Tuning a nanobody against a DUF3888 protein

Let's begin with a tryptophan, the only one in our binding site. It sits in a loop of the target, a DUF3888 domain-containing protein from Bacillales, and shares the site with a greasy N-terminal tail and helices that mix hydrophobic and polar side chains.

Here is the target: MSFMTGLQSENPKQTVELWILGVENRSGAVQYALLSPSLQRQTKKQFEKRGWNTGQSSPWVENFRITKVEKISDEKIKFTITYDLRSSYKNFGTGQKEITLGKNPATGKRTWFITKIVTKYKEFEGVTPAETVIK

Here is our starting nanobody: QVQLVESGGGLVQAGGSLRLSCAASGSISSDWFFGWYRQAPGKERELVAAILDSGGRTYYADSVKGRFTISRDNAKNTVYLQMNSLKPEDTAVYYCAANESGSLFGYWGQGTQVTVSS

Here is the predicted structure of the unmutated complex.
Amino acid sequence: MSFMTGLQSENPKQTVELWILGVENRSGAVQYALLSPSLQRQTKKQFEKRGWNTGQSSPWVENFRITKVEKISDEKIKFTITYDLRSSYKNFGTGQKEITLGKNPATGKRTWFITKIVTKYKEFEGVTPAETVIK
Amino acid sequence: QVQLVESGGGLVQAGGSLRLSCAASGSISSDWFFGWYRQAPGKERELVAAILDSGGRTYYADSVKGRFTISRDNAKNTVYLQMNSLKPEDTAVYYCAANESGSLFGYWGQGTQVTVSS
Repeated sequence: MSFMTGLQSENPKQTVELWILGVENRSGAVQYALLSPSLQRQTKKQFEKRGWNTGQSSPWVENFRITKVEKISDEKIKFTITYDLRSSYKNFGTGQKEITLGKNPATGKRTWFITKIVTKYKEFEGVTPAETVIK
Repeated sequence: QVQLVESGGGLVQAGGSLRLSCAASGSISSDWFFGWYRQAPGKERELVAAILDSGGRTYYADSVKGRFTISRDNAKNTVYLQMNSLKPEDTAVYYCAANESGSLFGYWGQGTQVTVSS
């Protein structure tokens, strides 16, 4: 079993929480491991360009919360998460991402991977390669 | 090259405790991801707990929050999983895994059996 396969959970909330942990620790490898093969192919070069590190020293993100869970189908679920944008001097406000998961056919649809991440952009926010930014 | 060796598994009654150890041979740094995974018969391997740096930022699966504690001793290159209030559903082979920050390479231990009797 490869390390990458072991990270995608049968519990879709755990897949999202591990992605959040990857972001908090600036680990591109953990974030990448949780993506669908299609999203992996689309983002690999961008992760490589960053040396498999993400995020920025200021502002950073913390205090993630899942605020909404929306089951779209038996094979598609969407999480809304919010978080704080911080520096040592001030709070830049609350950020929001929507993370869509699908079932992984390579595991017989037992595990969940991330198929889309949509981020409502806040000024000075750094984003990771797999995120689609909207206003 | 890194090798991981788990120990501390065994048979325990429900409500009991076990402490798993994962000793890493080879050079590792404070930025390495360490995780404890488990695999019950007929199920996929799942992440139970993770620790991502020497500062102790940790993750726990909902099923073990408040009962399990992951920690690391960087001087000994060892990661621990303290498992309290064990339940029969915790029965599994427990695997230690490590991933170097900035790399796709991962390492797995051979696993240690934990059996919780009712």

The structures and the effects on binding are computed rather than measured, so they may be mistaken. Numbering runs sequentially along each chain, with no antibody scheme.

At the outset, the nanobody's Phe33 in CDR1 lies against target Phe3, Leu7 and Val30. Its Tyr59 in CDR2 hydrogen-bonds to target Gln14 and Glu17, and its Leu104 in CDR3 meets target Ala29 and that tryptophan, Trp52. Each step makes several replacements in the running best, initially this nanobody, so any explanation is an inference.

1. We start with L52F and F105L, which are expected to enhance affinity. Binder Phe52 keeps the leucine's contacts with target Leu21 and Asn25 and adds Ser27, perhaps because a ring covers more surface. Position 105 makes no lasting contact either way, and the pose shifts. We carry both forward.

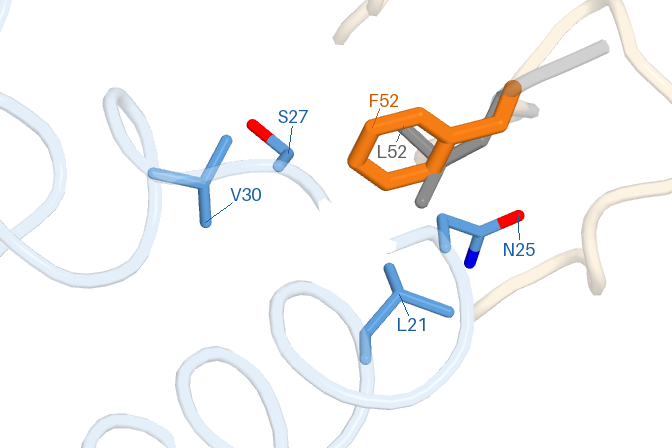
L52F beside target Leu21, Asn25, Ser27 and Val30, with the old side chain gray, the new one orange and the target's residues blue. Here and below, any dashes link polar atoms that lie close in one sampled model; only those that persist from model to model count as bonds in the text.

2. With F33L, G55A, S101L and G106A, we expect a weaker binder. Binder Phe33 rests on target Leu18 and Val30, whereas leucine only grazes Met4 and Val30. Binder Ala106 gains target Met4, but Ala97 and Asn99 lose target Phe3. The smaller residue at 33 may underfill a hydrophobic patch. The running best stands.

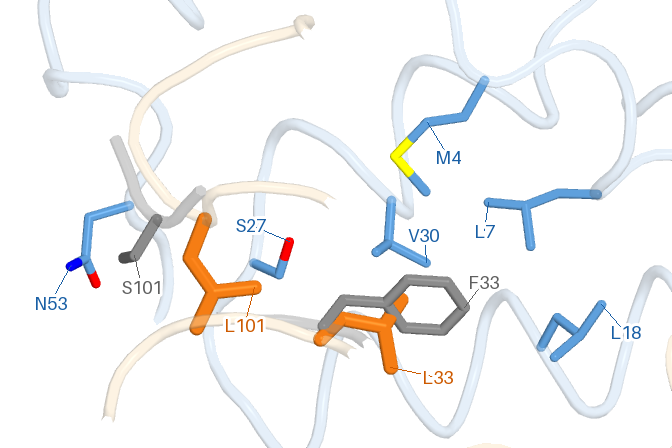
F33L and S101L, with target Met4, Leu7, Leu18, Ser27 and Val30.

3. A50R, R57Y, G102E and L104G are expected to reduce affinity sharply, and we drop them. No reliable pose emerges, so we can read only the old contacts: binder Arg57 forms a salt bridge with target Glu24, and binder Leu104 nestles against target Ala29, Tyr32 and Trp52. Tyrosine lacks that charge, and glycine that bulk.

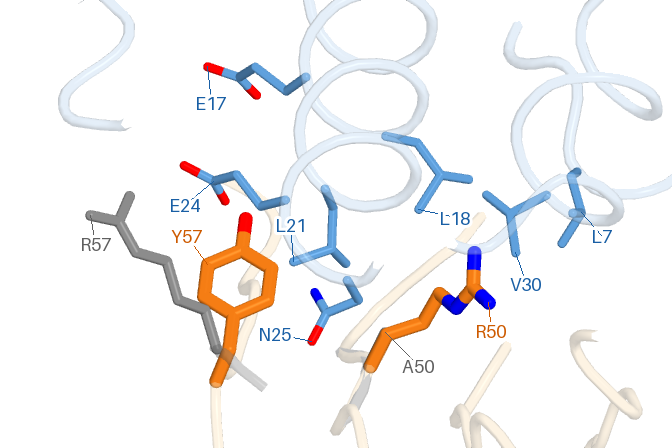
R57Y and A50R laid onto the earlier pose, near target Leu21, Glu24 and Asn25.

4. Next come E100D, S101L and G106A, giving what is expected to be a much stronger binder. These positions previously touch the target lightly at most. In a shifted pose, binder Leu101 meets target Met4 and Ala29, and binder Asp100 brushes Met4. Binder Ala106 also leans on Met4 and makes a backbone-to-backbone hydrogen bond with target Ser2. Gripping the tail plausibly helps, though S101L and G106A also appear in step 2, so context matters. All three stay.

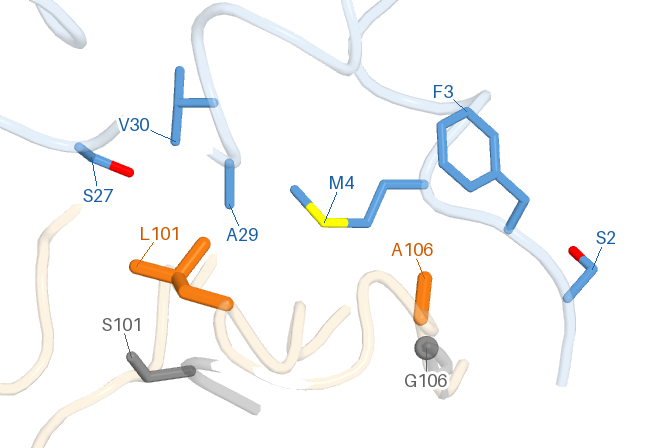
S101L and G106A, the old binder laid onto the new pose, with target Ser2, Met4 and Ala29.

5. R57F with L105F is expected to reduce affinity. Binder position 57 trades target Leu21 and the Glu24 salt bridge for contact with Asn25, while position 105 leaves target Met1. CDR3 gains contacts with target Phe3 but loses its backbone hydrogen bonds to Ser2 and Met4, which may loosen the tail. Neither replacement is kept.

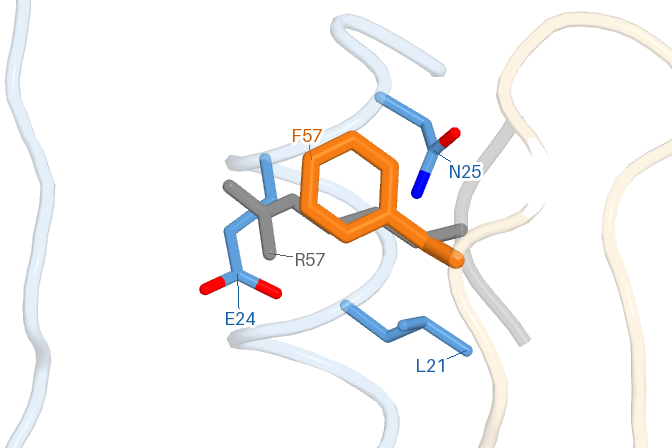
R57F with target Leu21, Glu24 and Asn25.

6. Now take F33Y and L105F: the expectation is a far weaker binder, so we discard it. Binder Phe33 sits among target Leu7, Leu21 and Val30, but tyrosine merely skims Met4 and Leu7. Its hydroxyl may be unwelcome in so greasy a spot. Position 105 again leaves target Met1, and the bond to target Ser2 goes.

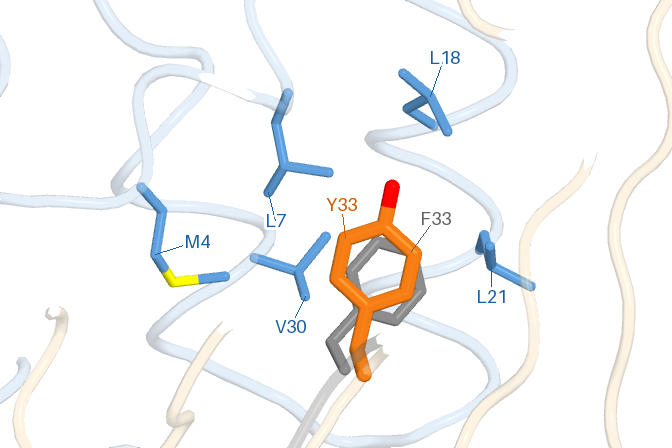
F33Y with target Met4, Leu7, Leu21 and Val30.

7. Pairing F33Y with Y59N is expected to reduce affinity greatly. In the running best, which we retain, Tyr59 hydrogen-bonds to target Gln14 and Glu17 and lies along Leu18 and Leu21. Asparagine is probably too short to do both, but the new pose is uncertain, and the change at 33 may contribute.

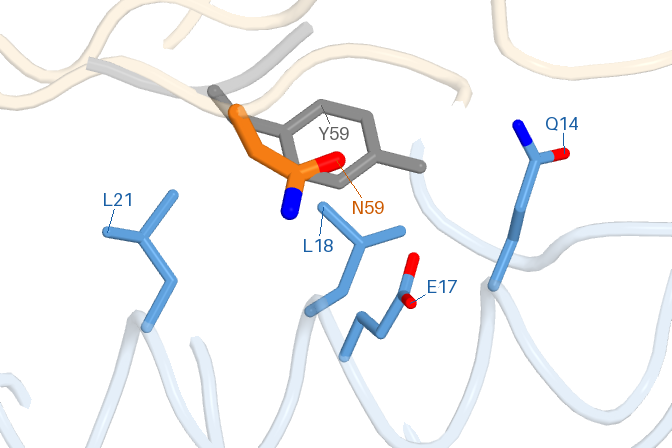
Y59N with target Gln14, Glu17, Leu18 and Leu21.

8. F52Y, L101W, G102Q and L104F are expected to make a much weaker binder, and none is kept. Binder Leu101 and Leu104 already fit against target Met4 and Ala29, and every replacement adds bulk. Crowding is a reasonable guess, with no dependable pose to check it.

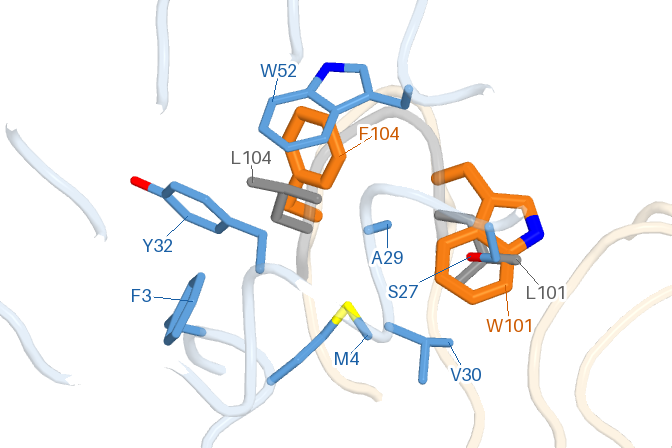
L104F and L101W laid onto the earlier pose, near target Met4, Ala29, Tyr32 and Trp52.

9. We turn to I28T, G55S, G102V and A106S, which are expected to enhance affinity. Binder Ser55 hydrogen-bonds to target Asn25, where glycine has no stable contact, a possible source of the gain. Binder Ser106 keeps the backbone bond to target Ser2 but leaves Met4. Position 28 stays out of contact, and 102 still brushes target Trp52. Binder Arg57 loses its salt bridge, so that pairing seems dispensable. This becomes the running best.

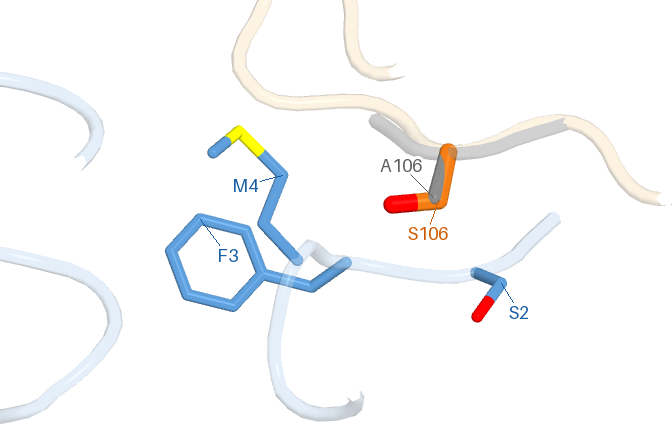
A106S with target Ser2, Phe3 and Met4.

10. For F33Y, S55Q and L105S, a large reduction in affinity is expected. Binder Tyr33 keeps target Leu7 but loses Leu21 and Val30. Position 55 gives up its bond to target Asn25, and 105 its contact with target Met1. New polar contacts elsewhere apparently cannot compensate, and the running best holds.

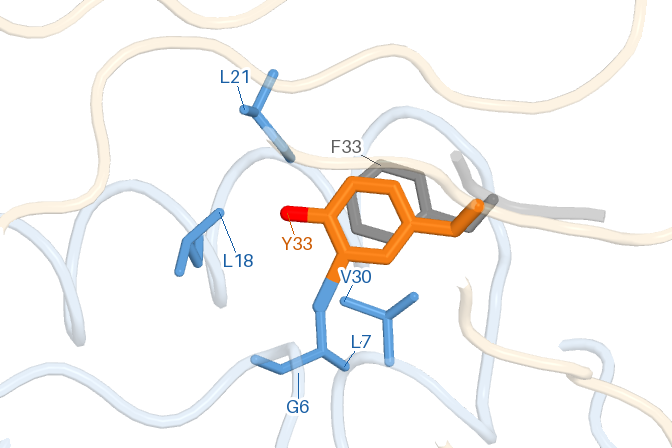
F33Y with target Gly6, Leu7, Leu21 and Val30.

11. The design with S55R and D100S is expected to be a weaker binder, so we leave it. Binder Arg55 touches target Asn25 without serine's hydrogen bond and brings positive charge near target Arg26, probably a repulsion. Position 100 still grazes target Met4, while binder Leu101 loses its hold there.

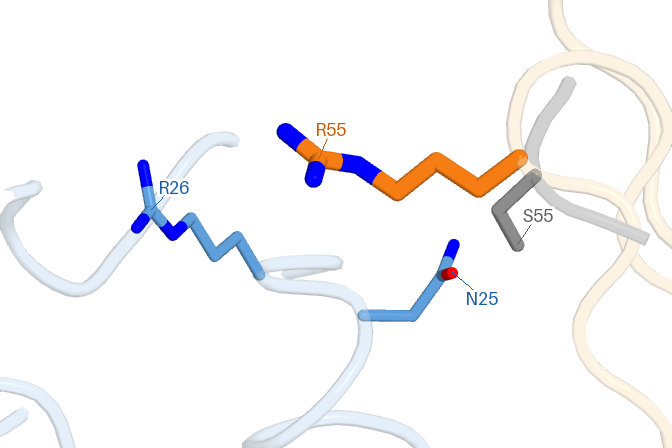
S55R with target Asn25 and Arg26.

12. Together, R57L and Y59T are expected to reduce affinity. Binder position 57 moves from target Leu21 and Glu24 to Glu24 and Asn25. Binder Thr59 touches target Leu21 but lacks tyrosine's hydrogen bonds to Gln14 and Glu17, presumably for want of reach. We keep neither.

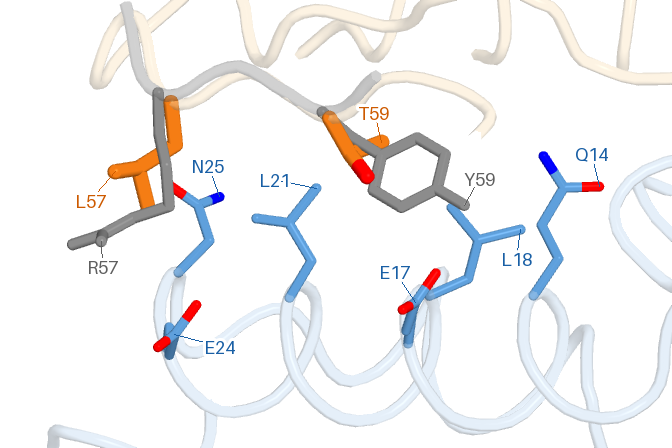
Y59T and R57L, with target Gln14, Glu17, Leu21 and Glu24.

13. Y59A, L104I, L105R and S106Y yield what is expected to be a far weaker binder, which we set aside. The old residues hold both the target helix around Gln14 and the tail from Met1 to Met4. Both grips may suffer, though the variant cannot be placed reliably.

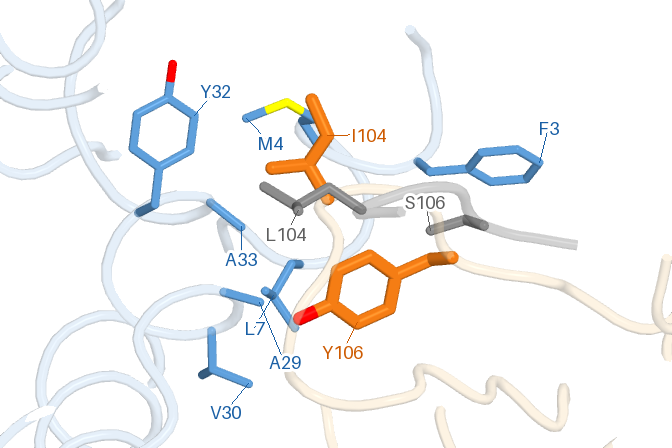
L104I and S106Y, with target Phe3, Met4, Ala29 and Tyr32.

14. With L104E and L105F, affinity is expected to fall. Binder Leu104 touches target Phe3, Met4, Ala29, Tyr32 and Trp52, with a backbone bond to Met4. Glutamate keeps only Phe3 and Trp52, suggesting that charge suits this hydrophobic pocket poorly. Binder Phe105 still meets target Met1. The running best is unchanged.

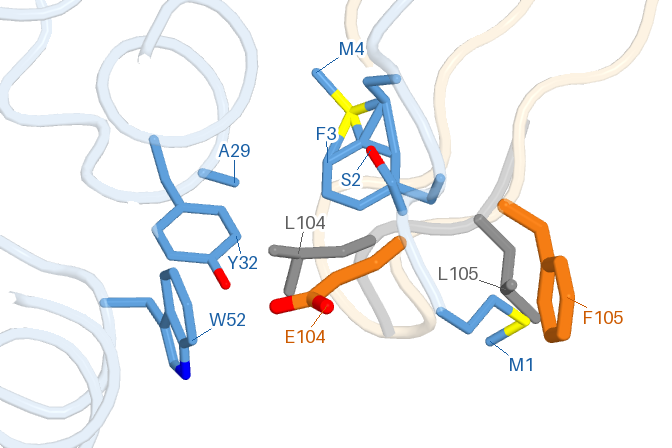
L104E and L105F, with target Met1, Phe3, Met4, Tyr32 and Trp52.

15. F52H, S55D, Y59D and S106A are expected to reduce affinity substantially and are not kept. The binder gives up phenylalanine against target Leu21 and Val30, and tyrosine against target Gln14 and Glu17. Aspartate at 59 might repel Glu17, but no trustworthy pose confirms it.

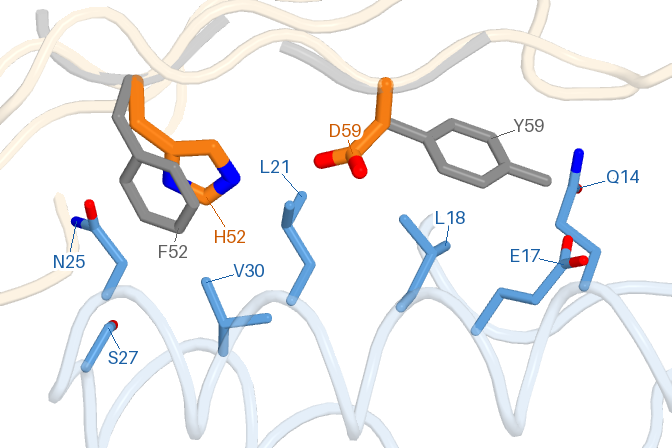
Y59D and F52H laid onto the earlier pose, near target Gln14, Glu17, Leu21 and Val30.

Our overall best comes from step 9 and is expected to be a much stronger binder than the start. It has a confidently predicted interface and carries I28T, L52F, G55S, E100D, S101L, G102V, F105L and G106S.

Here is its sequence: QVQLVESGGGLVQAGGSLRLSCAASGSTSSDWFFGWYRQAPGKERELVAAIFDSSGRTYYADSVKGRFTISRDNAKNTVYLQMNSLKPEDTAVYYCAANDLVSLLSYWGQGTQVTVSS

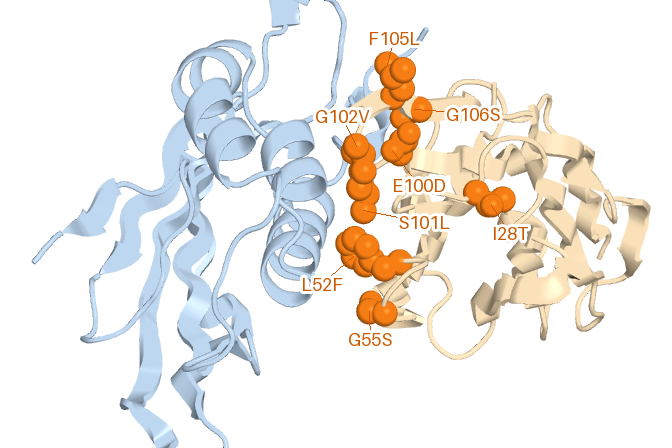
The final complex, with the target pale blue, the binder pale orange and side chains that differ from the start as orange spheres.

So what does this target want? On its helices, the predictions favor binder phenylalanines at 33 and 52 against target Leu21 and Val30, and tyrosine at 59 reaching target Gln14 and Glu17. They also favor a small hydrogen-bonding serine at binder 55 beside target Asn25, and keeping arginine at 57. In CDR3 they favor leucines at 101 and 104, the latter linking the target's tail to Trp52, and a small residue at 106 whose backbone pairs with target Ser2.

They disfavor designs with tyrosine or leucine at binder 33, a shortened side chain at 59, arginine at 55, or glycine, charge or a different hydrophobic shape at 104. Because the replacements always come in groups, each of these preferences remains an inference.